Interviewer: The starting design is a nanobody against YdfG, an NADP-dependent 3-hydroxy acid dehydrogenase from Dyadobacter.

Target: MSKNIIVSGASGGLGKDVVNKLAGGENNLYVTFGSKKVDTFQDLENVTSQVVDLTDQDAAMNFVNATIEKAGTIQAGIFLAGGYAPGNLHATDDALLEKMFNINFFTAFHLVKPLMKHFETTGGGQFIFIGARPALEADQGKGNFAYALSKSLVFKMAEFINSEGKSKNITATVIVPSTIDTPMNREAMPDADFSKWVSGTDIAENIAFVLSESGAKLRETVLKVYNNG

Starting nanobody: QVQLQESGGGLVQAGGSLRLSCTYSGQVDDNNAFGWFRQAPGKERETVATISEALDLIQYADAVKGRFTISRDNAKDTVYLEMNSLKPEDTAVYYCASWNSRTPPPPPLNWGQGTQVTVSS

Modelled complex:
Amino acid sequence: MSKNIIVSGASGGLGKDVVNKLAGGENNLYVTFGSKKVDTFQDLENVTSQVVDLTDQDAAMNFVNATIEKAGTIQAGIFLAGGYAPGNLHATDDALLEKMFNINFFTAFHLVKPLMKHFETTGGGQFIFIGARPALEADQGKGNFAYALSKSLVFKMAEFINSEGKSKNITATVIVPSTIDTPMNREAMPDADFSKWVSGTDIAENIAFVLSESGAKLRETVLKVYNNG
Amino acid sequence: QVQLQESGGGLVQAGGSLRLSCTYSGQVDDNNAFGWFRQAPGKERETVATISEALDLIQYADAVKGRFTISRDNAKDTVYLEMNSLKPEDTAVYYCASWNSRTPPPPPLNWGQGTQVTVSS
């Protein structure tokens, strides 16, 4: 019922919605910010915030170990950290690839590795990743080559976790949003039918379901939260 | 909202130079990235150059590398594209765009209206 949950990238576009939804339940949240601490969650007694450079493997491992020491048992990790840059193959160089891999894959991997060991010794746990539609649909991904490739590694990592975790009560779920209804996106697409989109709250509600008793029985889940977009 | 206005397009002879400017306004934070894109007749819009301070990243399409330079002047709220050694193949409508480099999933880009660049041989 009550859970200790790591949430990475909590200052990003989905972070407020996810943290607020989960903090409203019986959970203790251990959240990370990338480079700058914000006061967003200061009023929430069940949220502990820390600035962690998740591209640094040792910093991420130290964060997980310190969180385990404080919380005892962690039941879930939700990995929201990420970044985006456009470009097709002909506009992609090694620097862009390395940047996208670091921000979208390694920030998650650095947390997965110590948490997998923890879940194996504590009787299970849940990983929740944020996927991307361009990683699933090559025609949509070719204009975002490095980004889509970096996100494709997240889907493959989830597959490996699910395979290794089947006998260990460990699962990985990939939440795949489409266009999220935000003021910024409305202004960028003022003529769009906003009723076809999803909200950050809709994404947070789906994450909360995956964490529920019934949702925890899901395995190998790629949850496409597209509405009609 | 970030509003974008391009200027500096026109007709230029092959081998010449041109400077495009994109003045931005509105709510711009540390995560806003900018880029120049182009669309030639009958072709898809393609990335020319991008600049992201949050990601510490500047990138160029292969076709323009070494000839074009993107830069950002925060004091003037302007992104520039310096275009040197222009070729007829560079003829296109050039668009400025901005996006938040931290929003999931890939954000819709916020586009300017475009400026025509024509390179005559």

How does it sit?

Designer: Numbering sequentially along each chain, its proline-rich CDR3 lies against target Leu14, Tyr84, Tyr147 and residues from Pro177 to Met189. CDR2 meets the target helix bearing Leu96 and Lys99, while the framework covers target Pro86, His90 and Ala91. All structures and binding effects here are computed and would need testing at the bench.

Interviewer: Is serine 101 to lysine predicted to weaken binding?

Designer: Yes, it is. Ser101 in CDR3 makes a backbone-to-backbone hydrogen bond with target Tyr84, whereas lysine only grazes that loop. A long, charged side chain may fit poorly here. The starting design remains the parent.

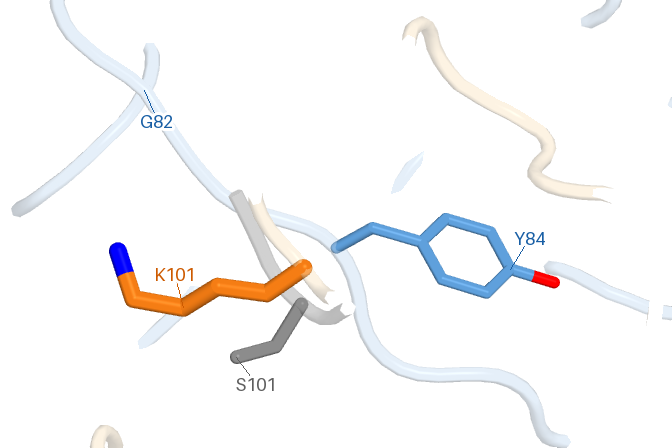
Serine 101 to lysine near target Gly82 and Tyr84, with the old side chain gray, the new one orange and target residues blue. These views use one predicted model apiece and draw its polar contacts as dashes; a bond that most other predictions lack is treated as absent in the text.

Interviewer: Is glutamine 59 to tyrosine, with proline 106 to leucine, a favourable change?

Designer: No, it is predicted to be strongly unfavourable. In the parent, Gln59 in CDR2 hydrogen-bonds to the target's Pro86 backbone, and Pro106 in CDR3 rests against target Tyr84, Pro134 and Tyr147. The variant has no reliable pose, so neither substitution can be singled out.

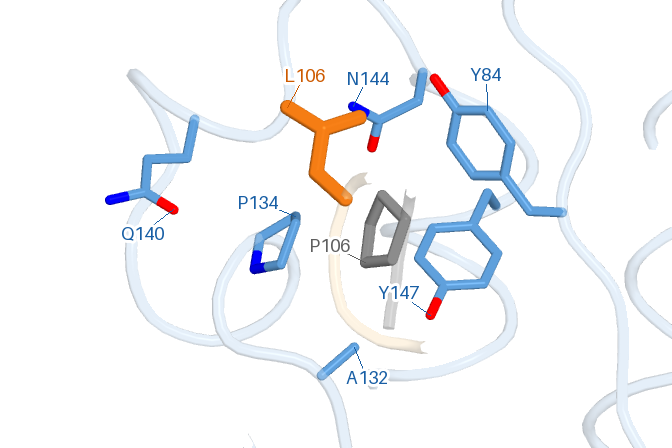
Proline 106 to leucine near target Tyr84, Pro134 and Tyr147.

Interviewer: Does asparagine 31 to aspartate, with arginine 102 to isoleucine, undermine what the parent does well?

Designer: No, the prediction is that it builds on it. Asn31 in CDR1 has no stable contact, while aspartate forms a salt bridge with target Lys37. Ile102 gives up arginine's hydrogen bond to the target's Gly82 backbone and only brushes the surface. Both make the binder less positive, which may suit the nearby lysine. This variant becomes the parent.

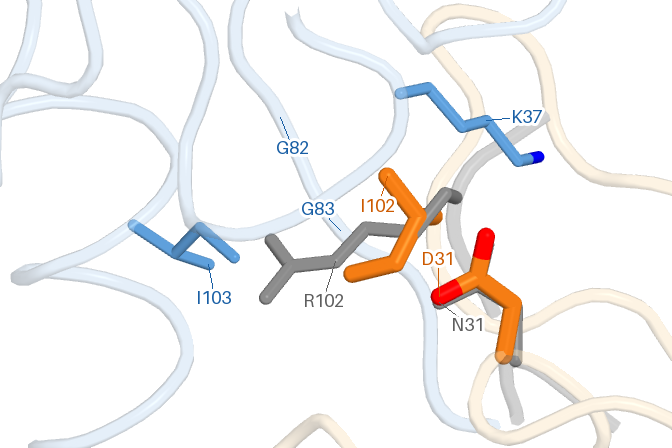
Asparagine 31 to aspartate and arginine 102 to isoleucine, with target Lys37, Gly82, Gly83 and Ile103.

Interviewer: Is the variant with aspartate 30 to glutamate and leucine 55 to isoleucine expected to bind worse?

Designer: Yes, worse. Glu30 in CDR1 still touches target Lys36 but loses aspartate's salt bridge. Ile55 in CDR2 keeps the backbone hydrogen bond to target Lys99, while its packing shifts to target Ile103. Even conservative substitutions change reach and shape, and either could be responsible.

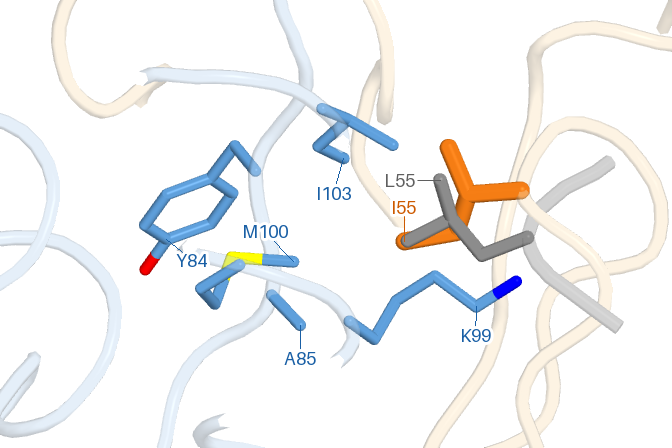
Leucine 55 to isoleucine near target Lys99, Met100 and Ile103.

Interviewer: With aspartate 31 to leucine and threonine 103 to glutamine, is binding predicted to be tighter?

Designer: No, weaker. Leucine cannot form the salt bridge with target Lys37, and Gln103 loses threonine's light touch on target Gly82 to Tyr84. Neither finds a lasting contact to compensate.

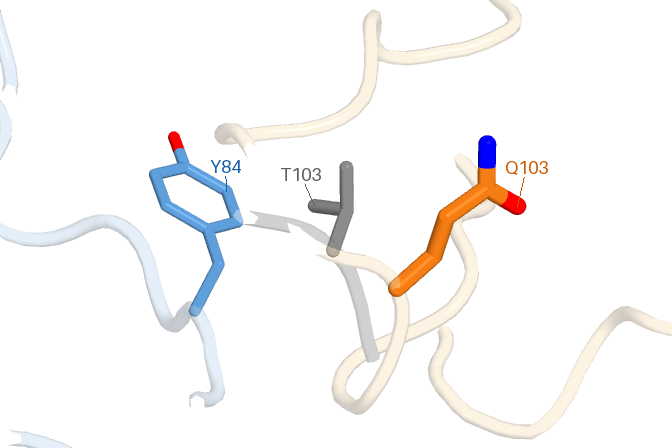
Threonine 103 to glutamine near target Tyr84.

Interviewer: Which describes threonine 103 to arginine with leucine 109 to isoleucine: a stronger predicted binder or a weaker one?

Designer: A weaker one. Arg103 reaches target Gly12, while Ile109, like leucine, only skims target Tyr84 and Ala188. The binder's Asp31 salt bridge and Gln59's hydrogen bonds to the target backbone disappear. Both longer residues tried at 103 appear in weaker variants, hinting that compact is preferable.

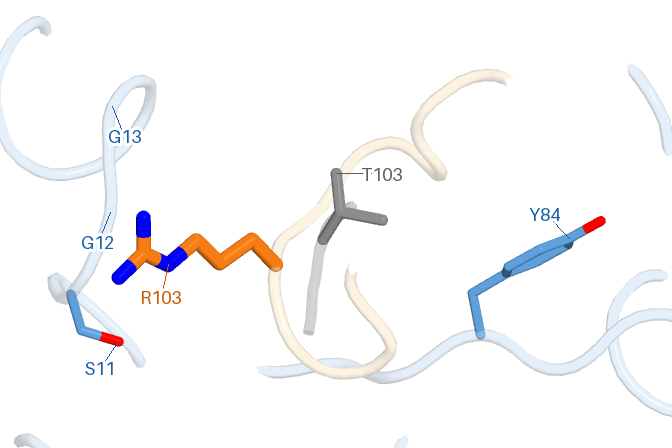
Threonine 103 to arginine near target Ser11, Gly12, Gly13 and Tyr84.

Interviewer: Does asparagine 100 to tyrosine, with proline 107 to tyrosine, weaken binding?

Designer: In the prediction, yes. Tyr100 turns a glancing contact with target Met184 into packing, but Tyr107 loses most of proline's contact with target Tyr84. Proline's rigid ring may also help shape CDR3.

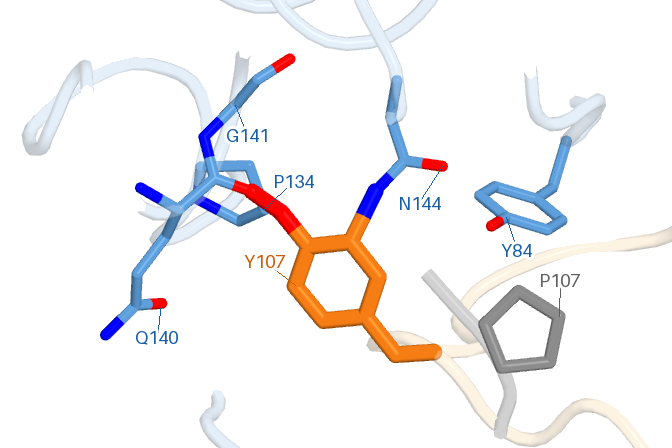
Proline 107 to tyrosine near target Tyr84, Pro134 and Gln140, with the old binder laid onto the new pose.

Interviewer: Would you call leucine 55 to aspartate, with serine 101 to lysine, favourable?

Designer: No, it is computed to be unfavourable. Asp55 trades a backbone hydrogen bond to target Lys99 for a salt bridge with it, and the binder's Asp31 loses its own. Lys101 keeps the backbone bond to target Tyr84 this time, so losing that bond cannot be the whole explanation for lysine's earlier result.

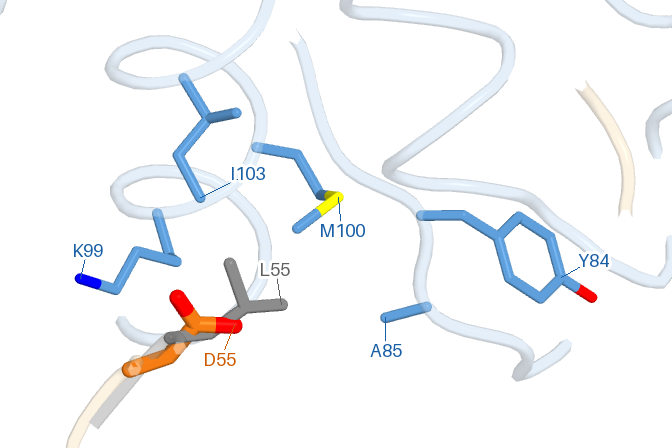
Leucine 55 to aspartate near target Tyr84, Lys99 and Ile103.

Interviewer: Does leucine 57 to proline, with serine 101 to valine, undermine the parent's predicted binding?

Designer: Yes, severely. Position 57 shifts from target Leu96 to Ala95. Val101 keeps the backbone bond to target Tyr84 and adds contact with Gly83, but the binder's Pro104 loses target Leu14 and Tyr147. Proline may distort CDR2, or branched valine may displace CDR3.

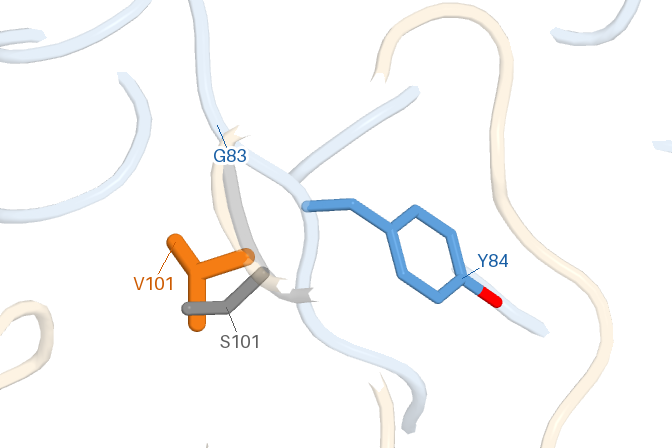
Serine 101 to valine near target Gly83 and Tyr84.

Interviewer: Is the leucine 55 to phenylalanine variant expected to bind worse?

Designer: No, about equally. The ring extends packing from target Lys99 to Gly83, Met100 and Ile103, and the backbone hydrogen bond survives. Losses at binder Asp31 and Gln59 may offset that added surface. The parent keeps leucine.

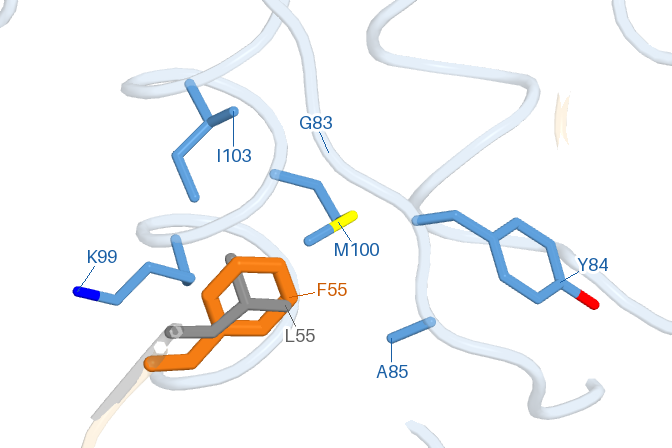
Leucine 55 to phenylalanine near target Gly83, Lys99, Met100 and Ile103.

Interviewer: Does the variant with proline 104 to alanine and asparagine 110 to histidine bind more tightly?

Designer: Yes, it is predicted to. Ala104 gives up target Leu14 but keeps the packing on Ile130 and the backbone hydrogen bond to Tyr147. His110 lies against target Glu187 and Ala188, where asparagine has no steady contact. The binder's Thr103 also gains a backbone bond with target Gly82, perhaps because alanine frees the loop. Both substitutions enter the parent, with their contributions unresolved.

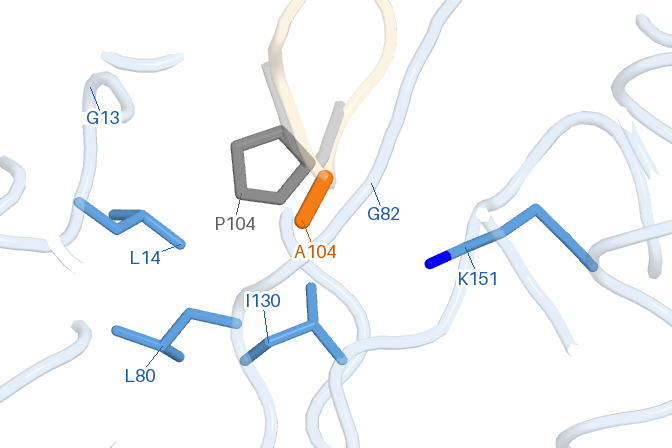
Proline 104 to alanine near target Leu14, Gly82, Ile130 and Lys151.

Interviewer: Is proline 105 to valine a stronger or a weaker binder than this parent?

Designer: A stronger one, as modelled. Proline touches target Leu14 and Pro177; valine meets Pro177 and Ile180. The binder's neighbouring Ala104 gains packing on target Leu80 and a backbone hydrogen bond to Lys151, although Pro106 and Pro108 shed some contacts. Valine probably lets the loop settle while staying hydrophobic. It is carried forward.

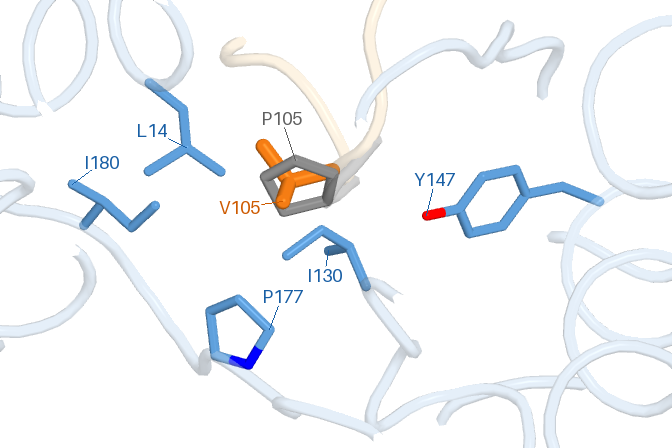
Proline 105 to valine near target Leu14, Pro177 and Ile180.

Interviewer: Does proline 108 to glutamine, with leucine 109 to isoleucine, weaken binding?

Designer: No, predicted binding looks unaffected. Gln108 exchanges target Met184 for Thr179 and Met189, keeps Asn185 and adds a backbone hydrogen bond to it. Ile109 remains peripheral. It looks like an even trade, and the parent stays.

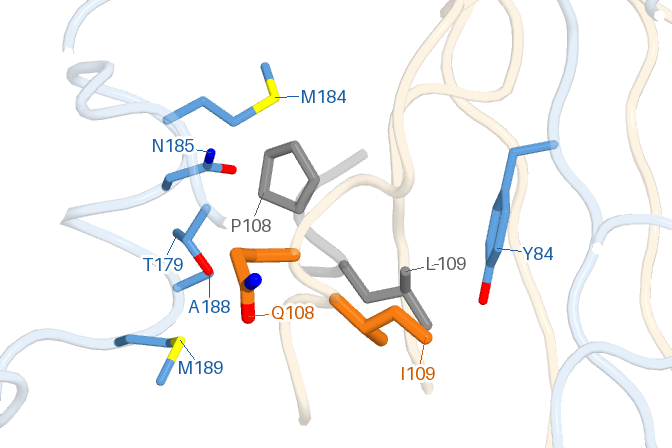
Proline 108 to glutamine and leucine 109 to isoleucine, with target Tyr84, Met184, Asn185 and Met189.

Interviewer: Is aspartate 56 to glutamate, with leucine 109 to valine, favourable?

Designer: It is predicted to be neutral. Either acid at 56 in CDR2 only grazes target Lys99, and Val109 loses just a faint contact with target Tyr84. Neither position seems to bear much load, and neither substitution is kept.

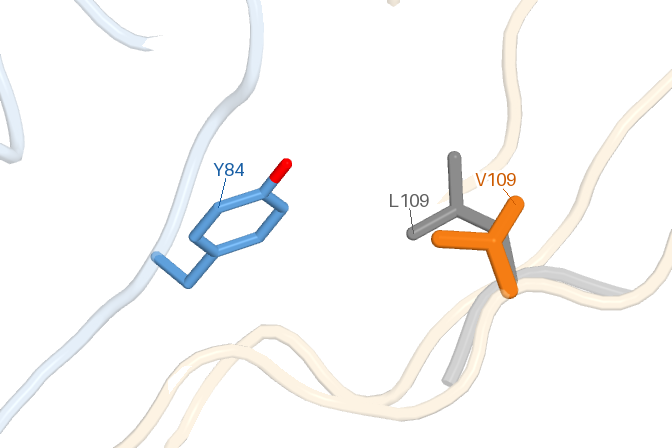
Leucine 109 to valine near target Tyr84.

Interviewer: Does proline 106 to valine, with leucine 109 to phenylalanine, undermine the parent?

Designer: No, it keeps pace in the prediction. Val106 retains target Pro134 and Tyr147 and adds Tyr84, while Phe109 settles against target Tyr84 and Pro86. The binder's Val105 loses target Ile180, possibly cancelling those gains. The parent is unchanged.

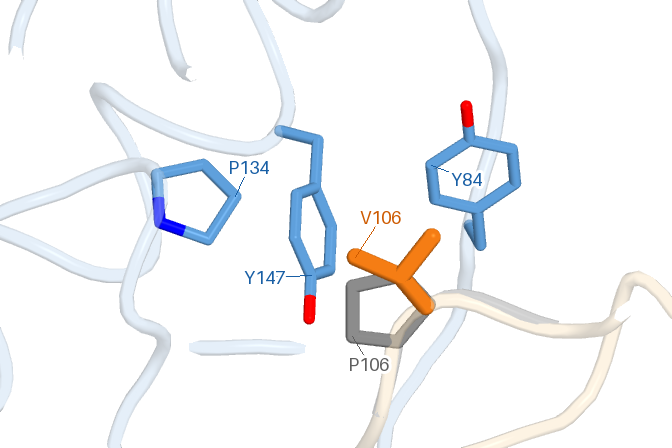
Proline 106 to valine near target Tyr84, Pro134 and Tyr147.

Interviewer: Is the variant with leucine 55 to asparagine and proline 107 to threonine expected to bind worse?

Designer: Yes, worse. Asn55 keeps the backbone bond to target Lys99, and Thr107 still contacts target Tyr84. Contacts elsewhere are both gained and lost, so they offer no clear explanation. Both substitutions add polarity, which may be unwelcome here.

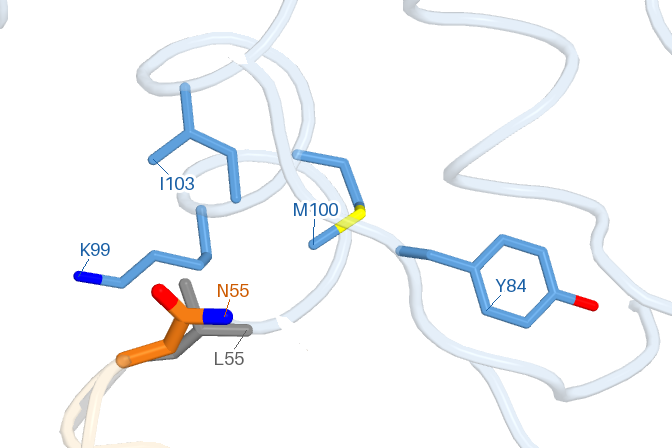
Leucine 55 to asparagine near target Tyr84, Lys99 and Ile103.

Interviewer: With threonine 50 to tyrosine and leucine 55 to aspartate, is binding predicted to be tighter?

Designer: No, weaker. Tyr50 in CDR2 adds target Ala85 to threonine's contact with Pro86, but Asp55 has no stable contact. The binder's Gln59 loses its bonds to the target's Pro86 and Ala91 backbone, and a new salt bridge from binder Glu53 to target Lys99 apparently cannot compensate.

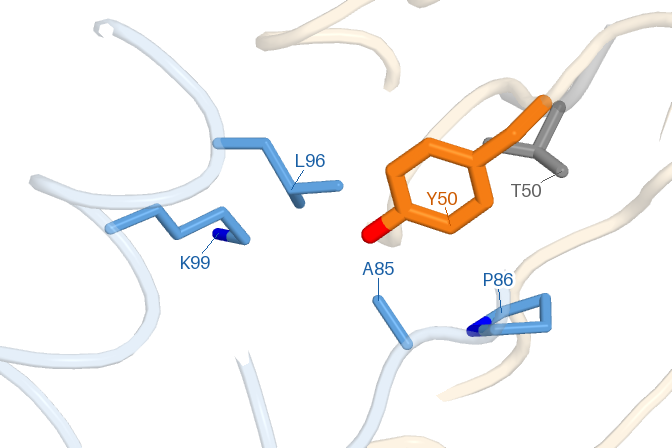
Threonine 50 to tyrosine near target Ala85, Pro86, Leu96 and Lys99.

Interviewer: Which design comes out best overall?

Designer: The one carrying Asp31, Ile102, Ala104, Val105 and His110. It is predicted to bind far better than the start, with a confidently modelled interface.

Final nanobody: QVQLQESGGGLVQAGGSLRLSCTYSGQVDDDNAFGWFRQAPGKERETVATISEALDLIQYADAVKGRFTISRDNAKDTVYLEMNSLKPEDTAVYYCASWNSITAVPPPLHWGQGTQVTVSS

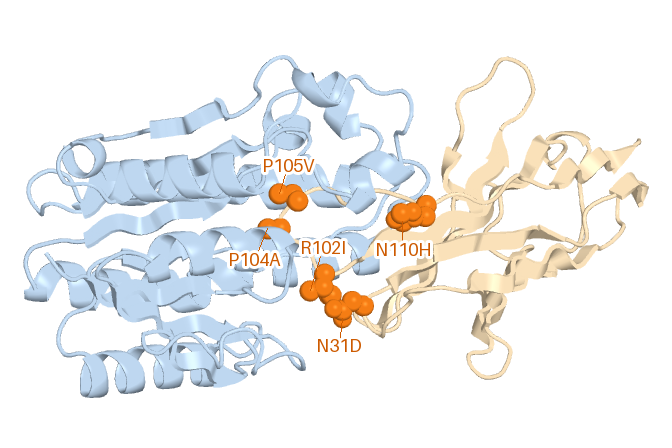
The whole final complex, target pale blue and binder pale orange, with side chains that differ from the start as orange spheres.

Interviewer: What does this target want from a binder?

Designer: The predictions favour a CDR3 of compact residues with an accessible backbone. Ser101 and Thr103 hydrogen-bond along target Gly82 to Tyr84, and Ala104 to target Tyr147 and Lys151. Small hydrophobic side chains suit 105 to 107, with valine at 105 the only gain traced to a single substitution. Trp99 covers target Tyr84 and Pro86, His110 meets target Glu187, and position 109 is tolerant of varied hydrophobic residues.

Outside CDR3, they favour leucine or phenylalanine at 55, Leu57 against target Leu96, and Gln59 bonding to the target backbone. The framework keeps its packing on target Pro86 and Ala91, and its Lys65 pairs with target Asp93. An acidic CDR1 appears to suit target Lys36 and Lys37, though the final model bridges Lys37 through binder Asp29 rather than Asp31.

Avoid lysine at 101. More tentatively, since they appear only in paired substitutions, avoid long side chains at 103, polar ones at 55, proline at 57 and replacing Pro107. Extra contacts alone do not reliably improve predicted binding.